# Designing an antibody Fv against Sugar fermentation stimulation protein B

Target, Sugar fermentation stimulation protein B: MEQKLIDWHPADIIAALRKRGTSMAAESRRSGLSSSTLANVLTRPWPKGEMIIARAIGTEPWVIWPSRYHDPITHEFIDRSKLIRKDRRRHSKA

Starting Fv (heavy chain H: and light chain L:, each numbered sequentially): VH: EVKLVESGGGLVKLGGSLKLSCAASGFNFLIYAMSWVRQTPEKRLELVAAITGMMGDTYYPDTVKGLFTISRDNAKNTLYLQMSRLKSEDTALYYCTRIQFFPRGFQPFDYWGQGTSVTVSS VL: DIVLTQSTSSLSASLGDRVTITCRASQDIHRSLSWYQQRPDGTVKLLIYYAKDLASGVPSRFSGSGSGTDYSLTITNLEQEDIATYFCQQNEFPYKFTFGGGTKLEIK

Predicted starting complex, target first:
Amino acid sequence: MEQKLIDWHPADIIAALRKRGTSMAAESRRSGLSSSTLANVLTRPWPKGEMIIARAIGTEPWVIWPSRYHDPITHEFIDRSKLIRKDRRRHSKA
Amino acid sequence: EVKLVESGGGLVKLGGSLKLSCAASGFNFLIYAMSWVRQTPEKRLELVAAITGMMGDTYYPDTVKGLFTISRDNAKNTLYLQMSRLKSEDTALYYCTRIQFFPRGFQPFDYWGQGTSVTVSS
Amino acid sequence: DIVLTQSTSSLSASLGDRVTITCRASQDIHRSLSWYQQRPDGTVKLLIYYAKDLASGVPSRFSGSGSGTDYSLTITNLEQEDIATYFCQQNEFPYKFTFGGGTKLEIK
């Protein structure tokens, strides 16, 4: 069966990073961003930031944010990282 | 329905190599993490290797690091375990498993295959 | 590594009985504990995750409890199909899974 389309709570994401010996700020800096920049992923879709966080936790973006990677009606998987690079203007108007 | 079917087990000589396969069906294999878990003759269960879905990141306990390689062919919905330099303690029943990953980092093995037997002889 | 101890390796009971199987962790695992049933033919099913949550399709006569270091699996109204070996498993840290030694349940 498909998972429920329930994204992880931001507190659970932060805790998962801590269990891996890292933090939101540390991962942001490791990626060449300011310490606060990566946290934007917690409030809005950002496929690159999602990938950074998911890898740091040891999982994949669609596990943490299933709602961002599945059609809300059909529940079909959508690889938004590829679509966003190709059609950024259309998706950003959501 | 979710199905995991292992194959490739058998008798192999000390120091030899063997490649196990697991055919997956009934779910979107591409997006699920998978693992191999073995049961020793003493009936103890041990994680052998794990791999994420499309990203393909791998995880190994220290006991098999550098000796075993987990991989997946997403076009064929198949999980693999390449074993090398096999030792007598690698004799076990090898299960293919699917990993859930829940909030707070919790990861049960929600589906298991029937297992494939590996016997390492001198 | 986090060691899980199932102090009873084998347990005999009668049909209809209530049985409890224990699992003790060497440190606090914050309910990151699952229970598995391995039938005599080797098939394995997830019974309980996050210490007390029933997996899909598992009969309500199975229940889990515990926190900290002490956890248990309870089976009420024991049935013939419950003959199996039961394993606990923890994953307090991702991909650092360990299993208990198992408890074999037999019918008298």
């Amino acid at each position: 069966m498909e998972q429920k389309l329930i994204d992880w709570h931001p507190a659970d994401i932060i805790a998962a990073l801590r269990k891996r010996g890292t933090s939101m700020a540390a991962e942001s800096r490791r990626s060449g961003l300011s310490s606060s920049t990566l946290a934007n992923v917690l409030t809005r879709p950002w496929p690159k930031g999602e990938m950074i966080i998911a890898r740091a936790i040891g999982t994949e973006p669609w596990v943490i944010w299933p709602s961002r990677y599945h059609d809300p009606i059909t529940h079909e998987f959508i690889d938004r990282s590829k679509l966003i690079r190709k059609d950024r203007r259309r998706h950003s108007k959501a | 329905e979710v199905k995991l079917v292992e194959s490739g087990g058998g008798l192999v000589k000390l120091g030899g190599s063997l490649k196990l396969s697991c055919a997956a069906s009934g779910f979107n294999f591409l997006i699920y993490a998978m693992s191999w878990v073995r049961q020793t003759p003493e009936k103890r269960l041990e994680l052998v290797a794990a791999i994420t879905g499309m990203m393909g990141d791998t995880y190994y306990p220290d006991t098999v690091k550098g000796l075993f390689t987990i991989s997946r062919d997403n076009a064929k919905n198949t999980l693999y375990l390449q074993m090398s330099r096999l030792k007598s303690e690698d004799t076990a029943l090898y299960y293919c498993t699917r990993i859930q990953f829940f909030p707070r980092g919790f990861q049960p093995f929600d589906y298991w295959g029937q297992g494939t037997s590996v016997t390492v002889s001198s | 590594d986090i060691v899980l101890t199932q102090s009873t390796s084998s347990l005999s009971a009668s049909l209809g009985d209530r049985v409890t199987i224990t699992c003790r962790a060497s440190q606090d695992i914050h309910r990151s504990l699952s229970w598995y049933q391995q039938r005599p033919d080797g098939t394995v099913k997830l019974l309980i995750y996050y210490a007390k949550d029933l997996a899909s399709g598992v009969p309500s006569r199975f229940s889990g409890s515990g926190s900290g270091t002490d956890y248990s699996l309870t089976i009420t109204n024991l049935e013939q199909e419950d003959i199996a070996t039961y394993f606990c498993q923890q994953n307090e840290f991702p991909y650092k899974f360990t299993f208990g030694g198992g408890t074999k349940l037999e019918i008298k």

All structures and binding effects described here are computed predictions rather than measurements.

## 1. H:R104→S

What happens when serine replaces this CDR-H3 arginine?

Prediction: The candidate ranks better than the starting design and becomes the reference. Arginine rests against target D12, whereas serine hydrogen-bonds to it and adds a backbone hydrogen bond to target K19. L:E92 loses its salt bridge to K19, but a small polar residue seems to fit this helical surface better.

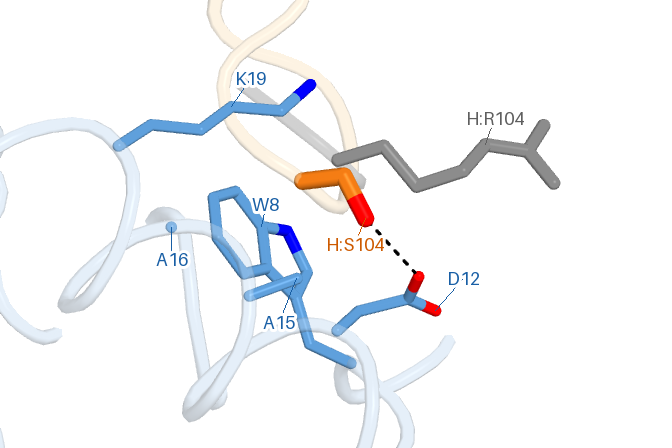
H:R104→S near target D12 and K19, with the old side chain gray, the new one orange and target residues blue. The close-ups each come from a single predicted structure, whose polar contacts are dashed; the text goes by what most predictions agree on, which may be fewer bonds.

## 2. H:D57→P

How does proline fare in place of this CDR-H2 aspartate?

Prediction: It scores far below the reference. Aspartate forms a salt bridge with target R55, which proline cannot make. The candidate has no reliably modelled binding position, so blaming the lost charge is only an inference.

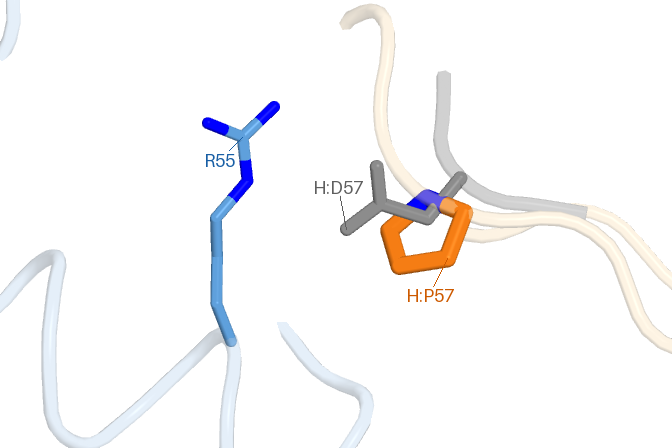
H:D57→P, overlaid on the reference pose, beside target R55.

## 3. H:T52→H

Can histidine stand in for threonine in CDR-H2?

Prediction: The calculation strongly disfavors it. Threonine sits against target E60, where a larger ring may not fit. That explanation is tentative because the candidate cannot be placed on the target with confidence.

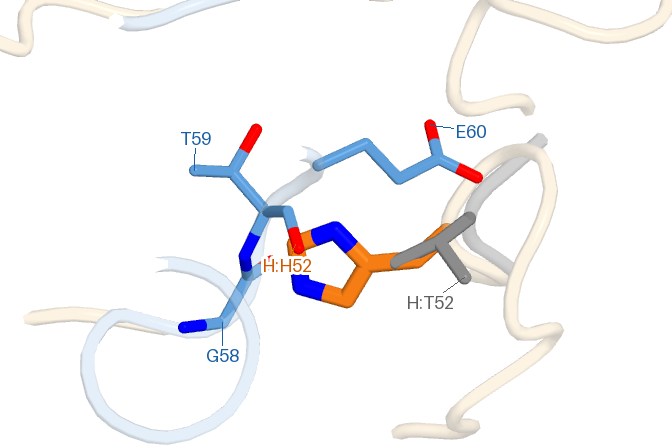
H:T52→H, overlaid on the reference pose, near target G58, T59 and E60.

## 4. L:Y49→R

What follows when this framework tyrosine becomes arginine?

Prediction: The candidate ranks worse. Tyrosine lies against target M1, while arginine finds no lasting partner, perhaps because methionine suits an aromatic neighbor better than a charged one. Farther away, CDR-H2 loses some contact with target E60 and F77.

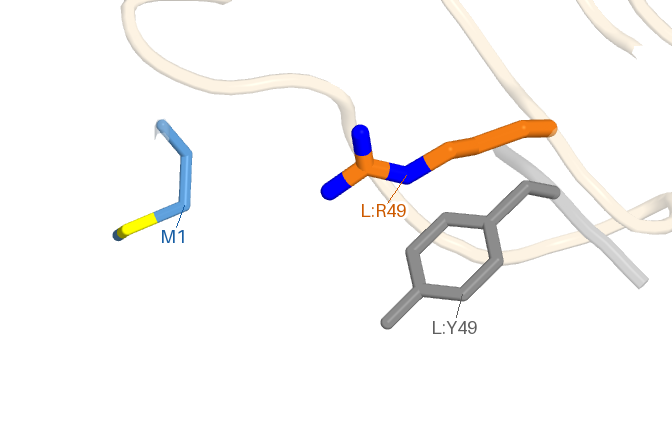
L:Y49→R beside target M1.

## 5. H:P103→K

What is the effect of exchanging this CDR-H3 proline for lysine?

Prediction: Lysine scores below the reference. Both residues contact target W8 and D12, but with lysine the neighboring H:S104 loses its hydrogen bond to D12. Proline's rigid ring may help hold the loop in position.

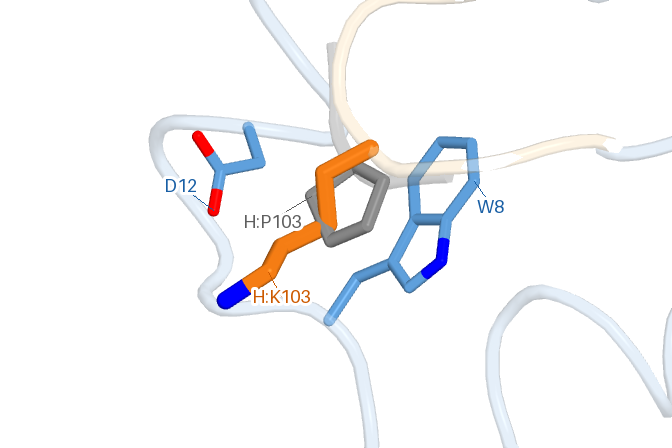
H:P103→K with target W8 and D12.

## 6. H:D57→G

How does glycine compare with the CDR-H2 aspartate?

Prediction: It ranks far worse. The salt bridge to target R55 disappears, and glycine makes no stable contact in its place. H:S104 also loses its backbone hydrogen bond to target K19. Since flexible glycine and rigid proline both fare poorly, the missing carboxylate is a likely common cause.

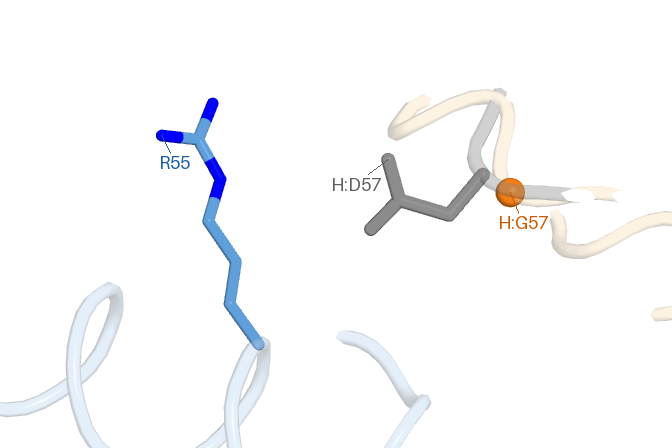
H:D57→G beside target R55.

## 7. H:S104→N

Does another polar residue, asparagine, suit this CDR-H3 position?

Prediction: It is strongly disfavored by the calculation. The backbone hydrogen bond to target K19 survives, but serine's bond to target D12 is lost. L:E92 regains its salt bridge with K19 without rescuing the candidate. The larger amide may be unable to match the geometry of serine's hydroxyl.

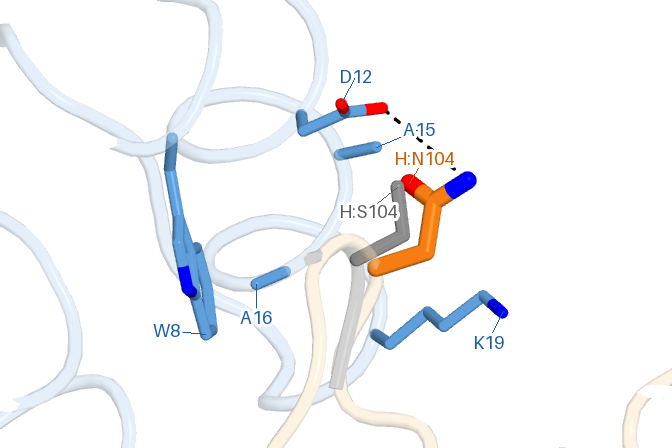
H:S104→N near target D12, A15, A16 and K19.

## 8. H:F101→W

What happens when this CDR-H3 phenylalanine grows to tryptophan?

Prediction: The candidate scores above the reference and replaces it. Tryptophan keeps phenylalanine's packing against target W8, I57, G58, T59 and V63, and adds a hydrogen bond to T59. Its broad ring and NH donor plausibly suit a largely nonpolar patch with a polar edge.

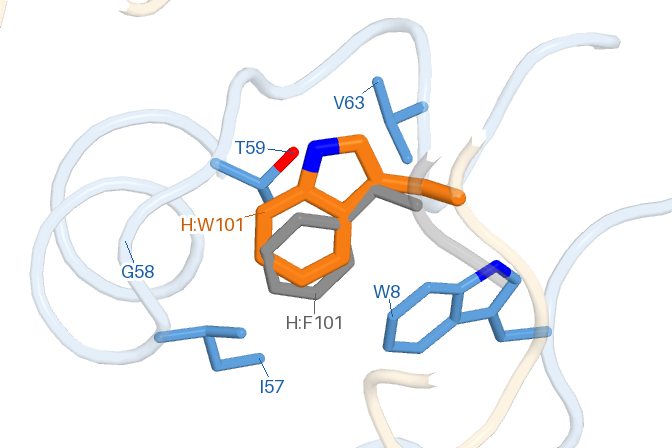
H:F101→W among target W8, I57, G58, T59 and V63.

## 9. H:M55→I

How does isoleucine fare in place of this CDR-H2 methionine?

Prediction: It is favored by the calculation and carried forward in the new reference. Isoleucine preserves the contacts with target M51, R55 and E60, including the backbone hydrogen bond to E60, and also reaches target W62. A branched, less flexible side chain may fill this space more snugly.

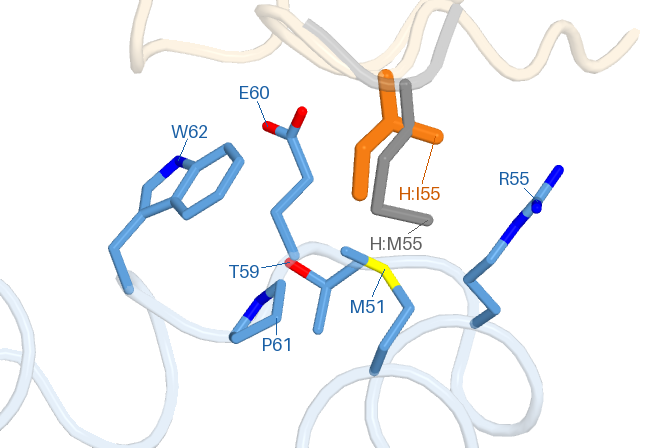
H:M55→I among target M51, R55, E60 and W62.

## 10. H:Q100→A

What does trimming this CDR-H3 glutamine to alanine do?

Prediction: The candidate ranks worse. Glutamine rests against target Q3, which alanine only grazes. The longer side chain probably supplies useful reach toward the target's N-terminal segment.

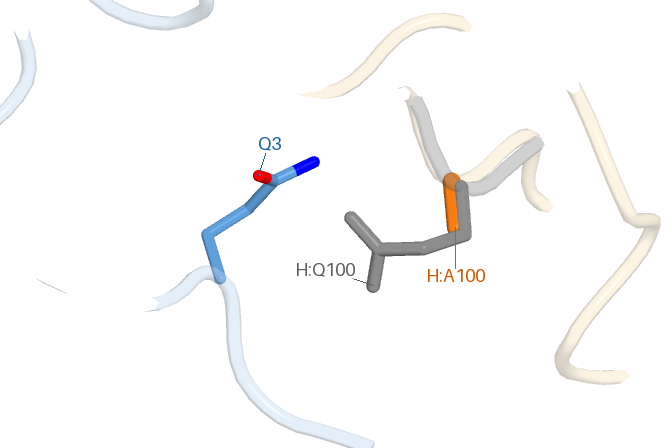
H:Q100→A beside target Q3.

## 11. H:Y59→L

Can leucine take the place of this CDR-H2 tyrosine?

Prediction: It scores far below the reference. Tyrosine only brushes target R20 and G58, and leucine keeps a faint contact with R20. These contacts do not explain so large a drop.

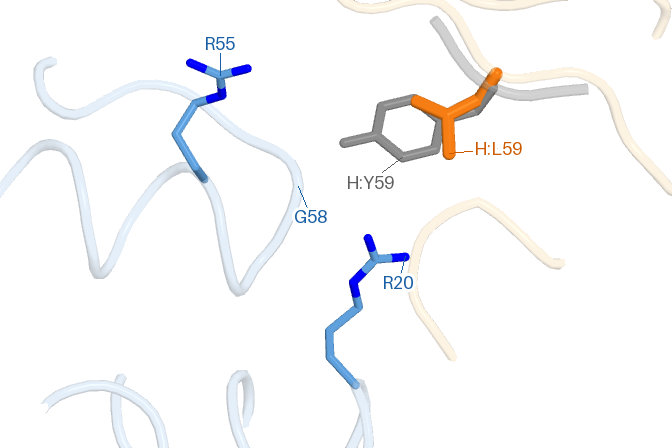
H:Y59→L near target R20, R55 and G58.

## 12. H:P103→R

How does arginine compare with the CDR-H3 proline?

Prediction: The calculation strongly disfavors this mutation. Proline's packing against target W8 and D12 gives way to a marginal contact with W8, and arginine forms no salt bridge with D12. As with lysine, a long, flexible cation seems a poor substitute for a compact ring.

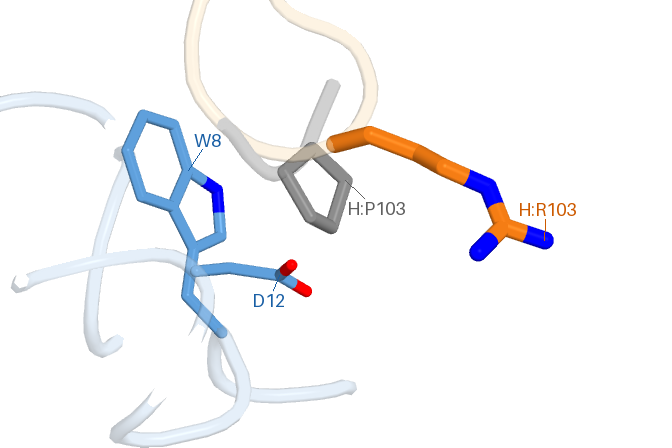
H:P103→R with target W8 and D12.

## 13. H:W101→I

What results from putting isoleucine in place of the CDR-H3 tryptophan?

Prediction: The candidate ranks far worse. Isoleucine still meets target W8, T59 and V63, but loses I57, G58 and the hydrogen bond to T59. H:S104 also loses its backbone bond to target K19. Taken with phenylalanine, this suggests that the patch rewards a broad aromatic surface more than hydrophobicity alone.

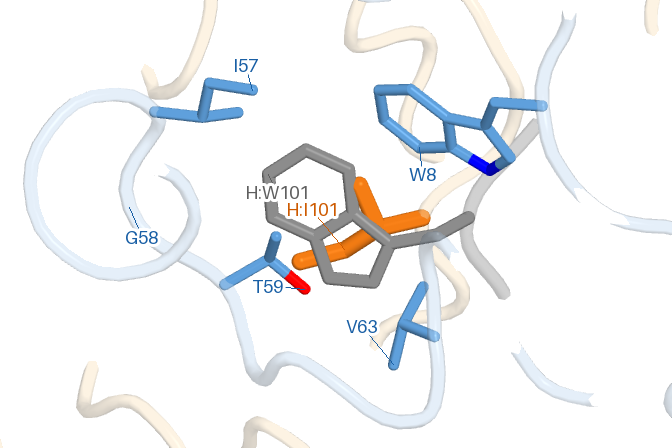
H:W101→I among target W8, I57, G58, T59 and V63.

## 14. L:Y95→F

What happens when this CDR-L3 tyrosine becomes phenylalanine?

Prediction: It scores far below the reference. Tyrosine lies against target G58 and hydrogen-bonds to its backbone, while phenylalanine merely skims target R20 and G58. The two differ only by a hydroxyl, which probably anchors the ring to the target loop.

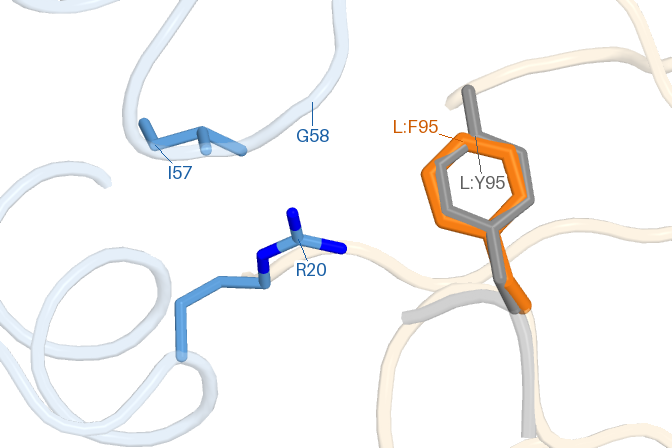
L:Y95→F near target R20, I57 and G58.

## 15. H:S104→K

How does lysine fare in place of the CDR-H3 serine?

Prediction: It ranks far worse. Lysine forms a salt bridge with target D12 but gives up serine's hydrogen bonding, including the backbone bond to target K19. H:P103 loses contact with D12, and H:D110 and H:Y111 lose interactions with target M1. Accommodating the long side chain may cost the loop more than the charge pair returns.

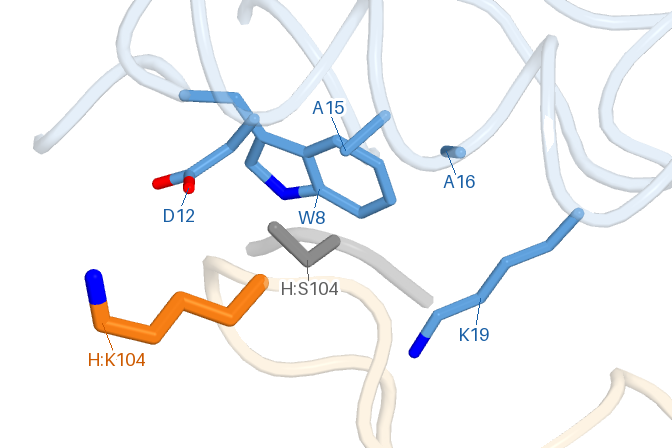
H:S104→K near target W8, D12 and K19.

## The resulting design

The best design carries H:M55→I/H:F101→W/H:R104→S. It ranks far better than the start, and its interface is predicted with confidence.

Final Fv: VH: EVKLVESGGGLVKLGGSLKLSCAASGFNFLIYAMSWVRQTPEKRLELVAAITGMIGDTYYPDTVKGLFTISRDNAKNTLYLQMSRLKSEDTALYYCTRIQWFPSGFQPFDYWGQGTSVTVSS VL: DIVLTQSTSSLSASLGDRVTITCRASQDIHRSLSWYQQRPDGTVKLLIYYAKDLASGVPSRFSGSGSGTDYSLTITNLEQEDIATYFCQQNEFPYKFTFGGGTKLEIK

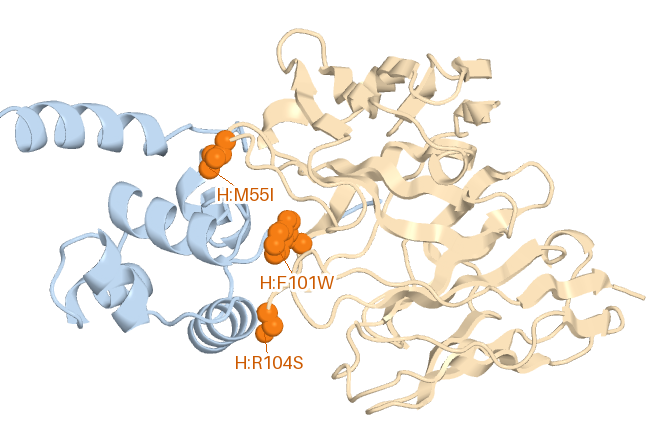
The whole final complex, with the target pale blue, the binder pale orange and the mutated side chains as orange spheres.

## What this target wants from a binder

The predictions favor a binder that surrounds the target's G58–E60 loop and the helical residues flanking it. This calls for a large aromatic that can hydrogen-bond at H:W101, a branched hydrophobe at H:I55, an acid at H:D57 facing target R55, and the hydroxyl of L:Y95. Backbone hydrogen bonds from CDR-H2 to target E60, and from H:I31 to target W62, complete this part of the modelled interface.

Near target W8, D12 and K19, the calculation prefers compact residues: rigid H:P103 and small, polar H:S104. It disfavors lysine or arginine at either position, despite the nearby acid. It also favors keeping H:T52, H:Y59, H:Q100 and L:Y49 over the replacements tried. A new salt bridge does not guarantee better predicted binding, and a residue with little target contact is not necessarily free to change.